# Designing a minibinder against an anti-sigma factor antagonist

Target, from an Acidobacteriota bacterium: MLEIKKEQVEPDIVVLHLSGRIGMGRTAEDLESAIQDLIQQNVSKVIVDLADVQRVDSTGFGTLVTSSQKLKRLSGEMRVVGAHGVVEEIAHSSQIPRIVPFHATLADAVAAFHSA

Starting binder, 66 residues: QSFVDIMIEALDEIDEKQSKLSDKEFKEWIKEEKDEIAKEIEEEKDSPDKLLLEILYHVLKNFLNN

The predicted pose of the binder on its target:
Amino acid sequence: MLEIKKEQVEPDIVVLHLSGRIGMGRTAEDLESAIQDLIQQNVSKVIVDLADVQRVDSTGFGTLVTSSQKLKRLSGEMRVVGAHGVVEEIAHSSQIPRIVPFHATLADAVAAFHSA
Amino acid sequence: QSFVDIMIEALDEIDEKQSKLSDKEFKEWIKEEKDEIAKEIEEEKDSPDKLLLEILYHVLKNFLNN
């Protein structure tokens, strides 16, 4: 099961706080739908918070990569924070941070948007 | 050549094709690429690269369905 909580941290930056697992069932589709809703609301700077996420499978990473690319098309960007444990290991071994920027904390991701 | 370089090249090609092809032609091209990756996954039985191919497969599938 995946729970998604939305938080607007600046007028143009929204954080999606995820809890649970991204993979089986509708979890990757729920994440995709949440990001599509933000795009339709003209939000193009999105932070995905994985601090409470224990697992992300290939479906979940695929959704992150695809959504990041769609945001880049809108002159926006997706940034990931809070990855840990096996999620962090898999992201680094597959070098996903070269496509979707990873940061240790929410504050770091927000600061990166200001420096861009 | 690392897998992430292959993924970056694929994303660039997806953007190029989407801008230059009709929606029908793009969906046909994406489907063909997705099916080719699916064959590579079937041939890649117990490889670390299987996970990376699965990620690419889902990227292609996501662009096909949207």
């Amino acid at each position: 099961m995946l729970e998604i909580k939305k938080e607007q941290v600046e007028p143009d930056i929204v954080v999606l706080h995820l809890s649970g697992r991204i993979g089986m069932g509708r979890t990757a589709e729920d994440l995709e739908s949440a990001i599509q809703d933000l795009i339709q609301q003209n939000v193009s700077k999105v932070i995905v918070d994985l601090a409470d996420v224990q697992r992300v499978d290939s479906t979940g990473f695929g959704t992150l990569v695809t959504s990041s690319q769609k945001l880049k098309r809108l002159s926006g960007e997706m940034r990931v924070v809070g990855a840990h444990g096996v999620v962090e290991e898999i992201a680094h071994s597959s070098q996903i941070p070269r496509i979707v920027p990873f940061h240790a904390t929410l504050a770091d991701a927000v600061a990166a948007f200001h420096s861009a | 050549q690392s897998f992430v370089d292959i993924m970056i090249e694929a994303l660039d090609e997806i953007d190029e094709k989407q801008s230059k092809l009709s929606d029908k032609e793009f969906k046909e091209w994406i489907k063909e690429e997705k099916d080719e990756i699916a064959k590579e996954i079937e041939e890649e039985k117990d490889s670390p690269d299987k996970l990376l191919l699965e990620i690419l497969y889902h990227v292609l599938k996501n662009f096909l369905n949207n």

The site was largely helical. Binder helix 1 lay against target V65, Q69 and I99, with target R73 and R98 at opposite ends, while helix 3 followed the target from S58 to K70. All structures and binding outcomes here were predicted by computation, not measured experimentally.

Each candidate was made from, and compared with, the reference, meaning the best design so far. Swaps always name binder residues.

## 1. Q18R, I55V

Binder Q18 hydrogen-bonded to target R73, and I55 packed against target S58 and F61. The candidate was inferior by the score. V55 kept both partners with a smaller side chain, while R18 put positive charge beside target R73. Thinner packing or repulsion may have been responsible.

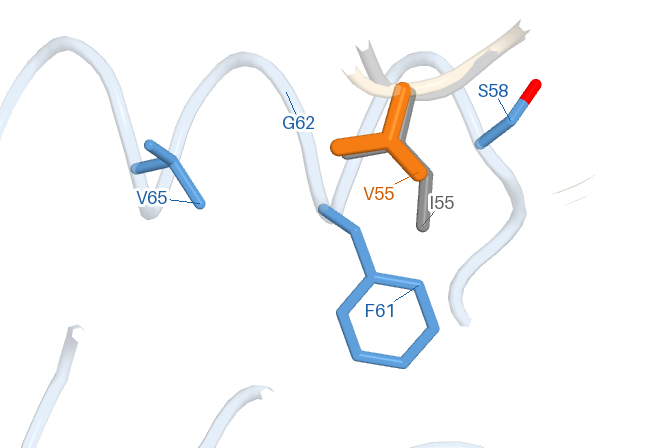
I55V beside target S58, F61 and V65, with the old side chain gray, the new one orange and target residues blue. Throughout, dashed lines are the polar contacts of just the one model drawn; a bond that most other predictions lack is treated as absent in the text.

## 2. S2A, Q18V, F63L, N66H

Binder S2 grazed target R98, Q18 and N66 hydrogen-bonded to target R73 and E32 respectively, and F63 covered target T66, Q69 and K70. By the score, this set was far inferior. No replacement held a steady contact, suggesting that the lost packing and hydrogen bonds went uncompensated.

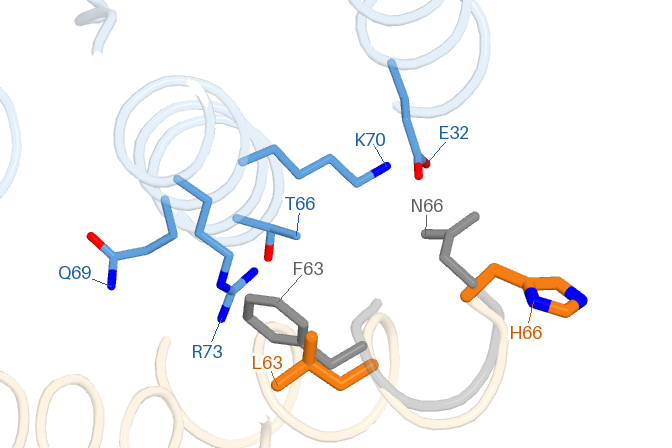
F63L and N66H with target E32, T66, Q69 and K70.

## 3. I8M, L11Y

In helix 1, I8 rested on target I99, and L11 on target V65 and Q69. The pair proved far inferior by the score. The binder could not be placed reliably, so contacts offered no explanation.

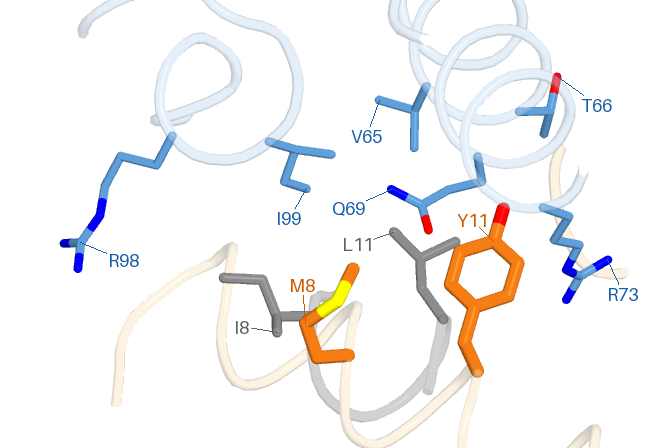
L11Y and I8M near target V65, Q69 and I99.

## 4. Q18R, L51F, H58A, N66E

Binder L51 and H58 both touched target S58, with H58 also on target T59; Q18 and N66 hydrogen-bonded to target R73 and E32. This candidate was superior by the score and became the reference.

F51 spread across target D57, S58, F61 and I90. R18 packed against target R73 despite their like charges, A58 and E66 made only glancing contacts, and binder D15 lost its hydrogen bond to target Q69. The ring's broader nonpolar surface plausibly helped, although no swap was isolated.

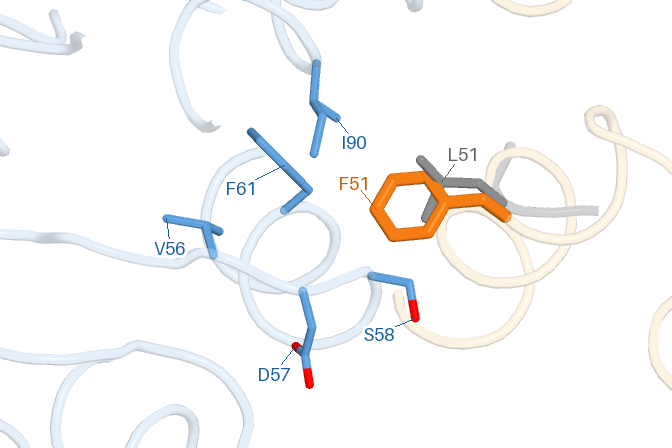
L51F among target D57, S58, F61 and I90.

## 5. D5E, D15E

Binder D5 formed a salt bridge with target R98, whereas D15 hardly reached target R73. Lengthening both acids left the score about level, and the reference stayed. E15 gained a salt bridge to target R73 as position 5 lost its own, so the effects may have cancelled.

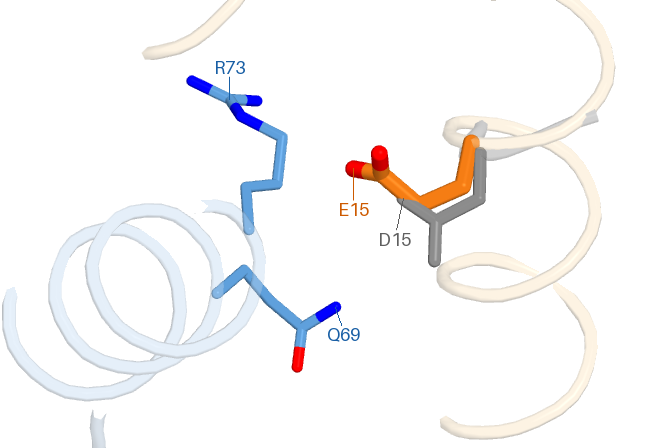
D15E with target Q69 and R73.

## 6. D15E, P48K

Binder D15 only brushed target R73, and P48, in helix 3, had no steady partner. The score rated the pair superior, and both swaps were carried forward. E15 packed against target R73 and formed a salt bridge with it, while K48 grazed target S93. The longer acid probably helped by adding a bridge while binder D5 kept its own, though removing the proline could also have contributed.

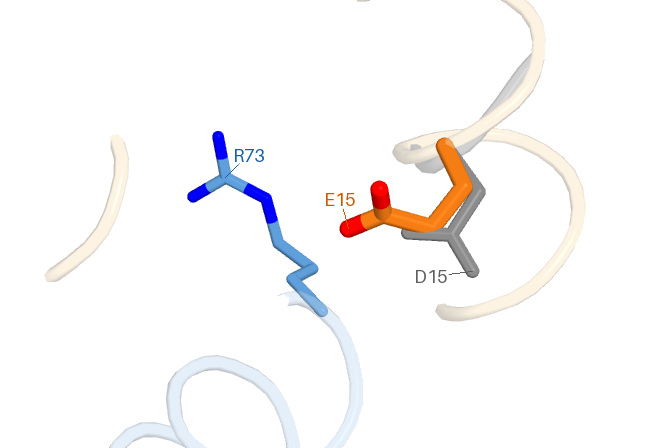
D15E beside target R73.

## 7. A58L, E66R

Binder A58 lightly touched target S58, T59 and G62, and the terminal E66 by now formed a salt bridge with target R73. The result was far inferior by the score. L58 packed against target S58 and T59, but R66 merely skimmed target E32 and K70. Charge reversal was a likely cost, though added bulk at binder position 58 was not ruled out.

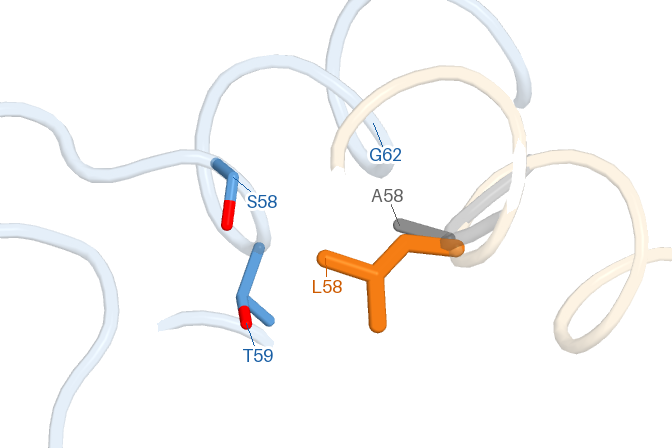
A58L facing target S58, T59 and G62.

## 8. V4I, K17Q

Binder V4 sat against target Q95, R98 and I99, while K17 had no lasting contact. The score was essentially unchanged, and neither swap was kept. I4 met the same partners and Q17 stayed uninvolved, suggesting room for a slightly larger side chain at position 4.

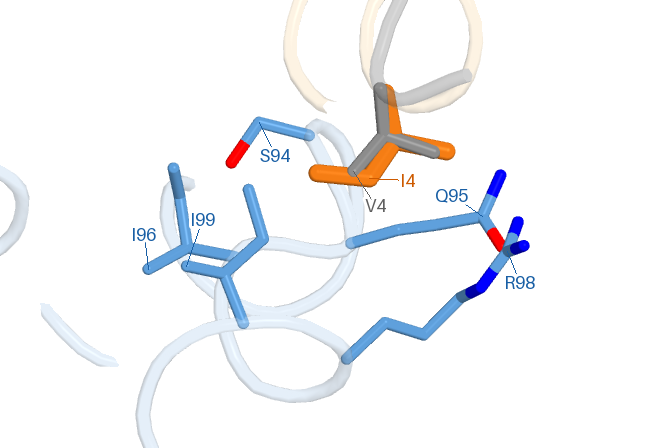
V4I against target Q95, R98 and I99.

## 9. V4S, D5Y

Binder V4 contacted target Q95, R98 and I99, next to the bridge from D5 to target R98. This pair was inferior by the score. S4 held only target Q95, adding a hydrogen bond, Y5 scarcely met target R98, and binder I8 lost target I99. The new bond apparently could not replace packing and charge pairing.

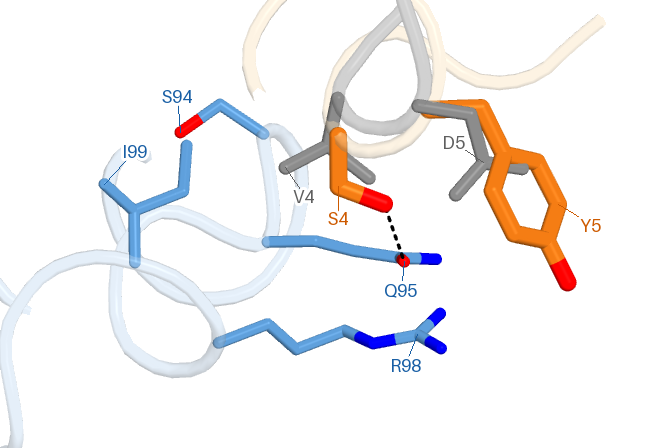
V4S and D5Y near target Q95, R98 and I99.

## 10. I55L, N62E

In helix 3, I55 lay on target S58 and F61, and N62 hydrogen-bonded to target T66. By the score, the candidate was inferior. L55 shifted to target F61, G62 and I96, while E62 bonded to target T63 but approached the acidic target E32. Repulsion or altered packing could have explained the decline.

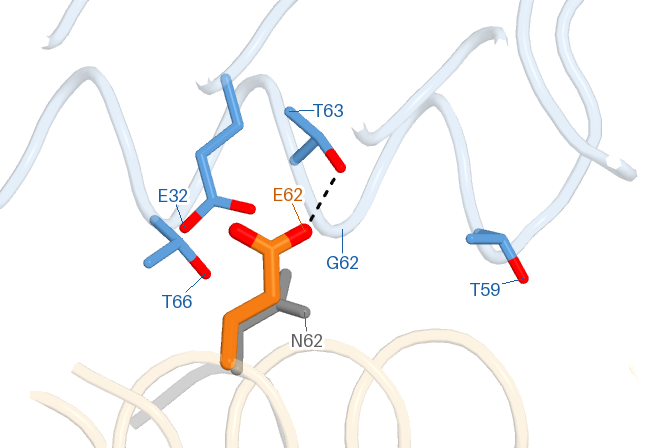
N62E with target E32, T63 and T66.

## 11. K48L, F51L, V59I, N62L

Binder K48 grazed target S93, F51 covered the patch around target F61 and I90, V59 met target G62 and V65, and N62 bonded to target T66. The combination was far inferior by the score. No dependable binding arrangement emerged, leaving the cause unresolved.

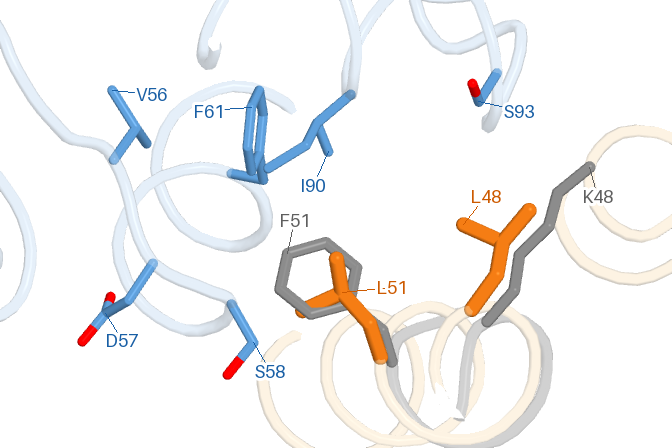
F51L and K48L near target F61, I90 and S93.

## 12. D5E, L11M, F51I, L52Y

Binder D5 paired with target R98, and L11 touched target V65, Q69 and I99. F51 occupied the target's F61 and I90 patch, and L52 met target S94. The score placed this candidate as far inferior. Y52 gained hydrogen bonds to target S93, but E5 lost the salt bridge, M11 lost target I99 and I51 only brushed target S58. Those losses seemingly outweighed the new bonds.

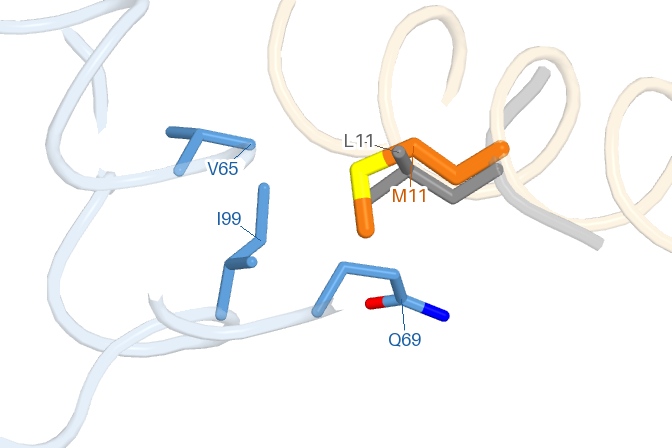
L11M beside target V65, Q69 and I99.

## 13. V4I, K48I

Binder V4 packed against target Q95, R98 and I99, and K48 just reached target S93. The candidate roughly tied the reference by the score and was not adopted. I4 kept the same partners and I48 had no steady one, suggesting that the lysine's light contact mattered little.

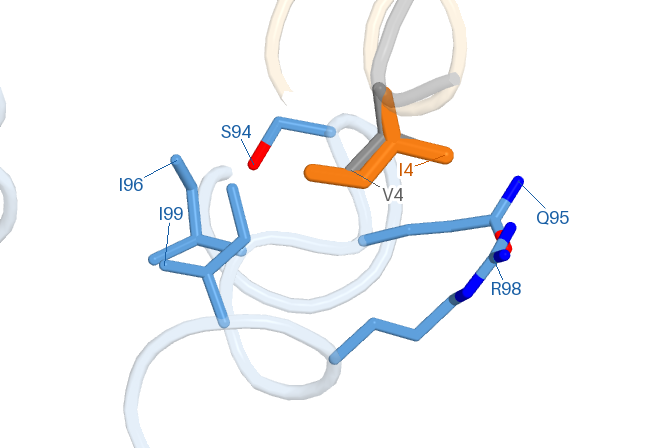
V4I with target Q95, R98 and I99.

## 14. L11D, F63A

Binder L11 rested on target V65, Q69 and I99, and F63 on target T66 and Q69. Together the swaps were far inferior by the score. D11 kept target Q69 and bridged to target R73 but lost the nonpolar partners, and A63 disengaged. Binder D5 and I8 also lost contacts, so stripping hydrophobic side chains probably loosened the wider interface.

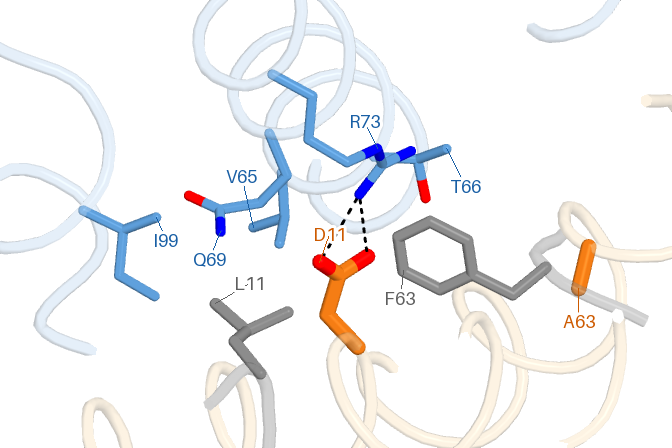
L11D and F63A among target V65, T66, Q69 and R73.

## 15. D5S, I8M, L11F, R18Y

Along helix 1, D5 paired with target R98, I8 met target I99, L11 touched target V65, Q69 and I99, and R18 leaned on target R73. This set came out far inferior by the score. S5 and Y18 had no steady partners, M8 grazed target Q69, and F11 retained only target V65 and Q69. Losing the salt bridge and packing on target I99 likely contributed.

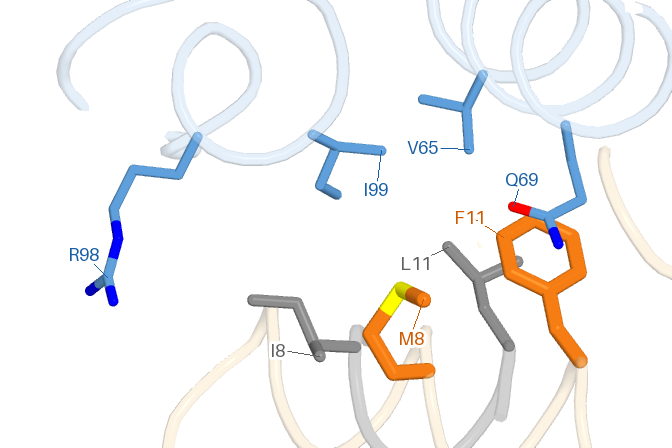
L11F and I8M with target V65, Q69 and I99.

## 16. V4A, K48E, V59A, N62S

Binder V4 touched target Q95, R98 and I99, K48 skimmed target S93, V59 met target G62 and V65, and N62 bonded to target T66. By the score, the result was far inferior. A4 and binder L11 lost target I99, E48 disengaged, and A59 made only faint contact. S62 hydrogen-bonded to target E32, but the smaller side chains probably left the interface underpacked.

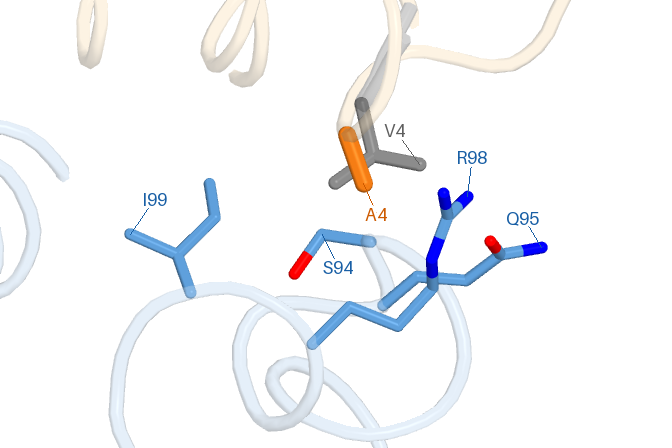
V4A near target Q95, R98 and I99.

## 17. L11N, F51N

Binder L11 and F51 covered nonpolar target residues, V65 and I99 for the former, F61 and I90 for the latter. The double asparagine was far inferior by the score. Its placement was too uncertain to read contacts from, though polar amides would be expected to suit these surfaces poorly.

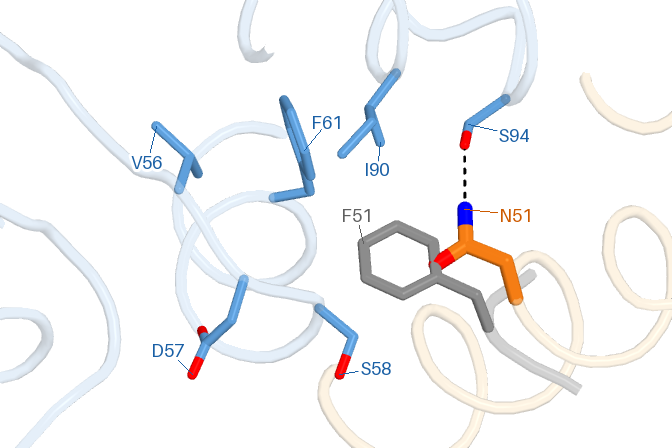
F51N with target D57, S58, F61 and I90.

## 18. D35K, I55V

D35, in binder helix 2, had no steady target contact, while I55 met target S58 and F61. The candidate was inferior by the score. K35 remained uninvolved and V55 kept both partners, so contacts did not explain the drop. Candidate 1 shared I55V and also declined, hinting that the missing methyl group mattered.

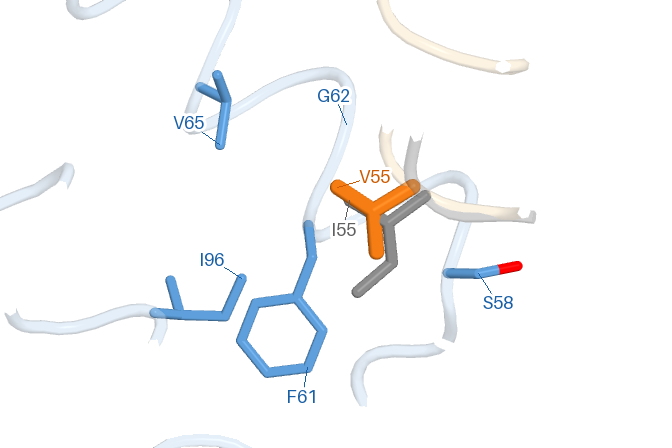
I55V facing target S58, F61 and I96.

## 19. F51I, E66D

Binder F51 spanned target D57, S58, F61 and I90, and E66 paired with target R73. These swaps were inferior by the score. D66 bridged to target K70 instead, while I51 kept only a faint touch on target S58. Since a salt bridge remained, lost aromatic packing seemed the likelier cause.

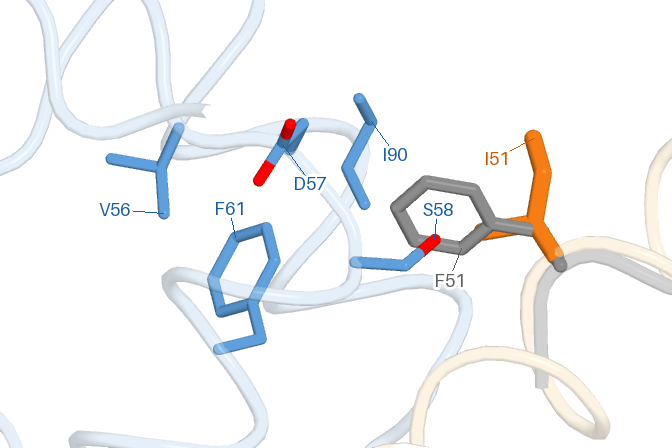
F51I beside target S58, F61 and I90.

## The final design and what the target wants

Candidate 6 was best overall and superior to the start by the score, carrying D15E, Q18R, P48K, L51F, H58A and N66E. Its interface was predicted with confidence.

Final binder: QSFVDIMIEALDEIEEKRSKLSDKEFKEWIKEEKDEIAKEIEEEKDSKDKFLLEILYAVLKNFLNE

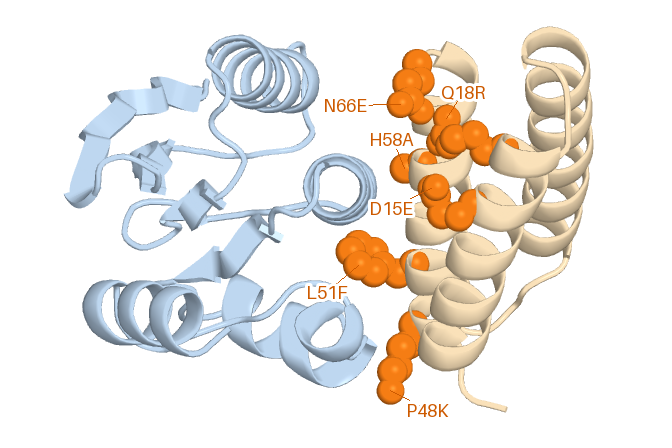
The final complex, with the target pale blue, the binder pale orange and side chains changed from the start as orange spheres.

The predictions favored a closely fitted hydrophobic face, although swaps always came in groups, so individual roles remained inferences. On binder helix 1, that meant valine or isoleucine at position 4, with M7, I8 and L11, around target I99. On helix 3, it meant an aromatic F51 over target F61 and I90, branched I55 and V59 against target F61 and V65 respectively, and F63 on target T66 and Q69.

Around that face, the predictions favored acids matched to the target's arginines: binder D5 for target R98, and binder E15 and E66 for target R73. Neutral binder N62 suited target T66. They argued against shrinking the hydrophobic side chains or making them polar, replacing binder L11 even with an aromatic, reversing the charge at binder position 66, and trading packing for new hydrogen bonds.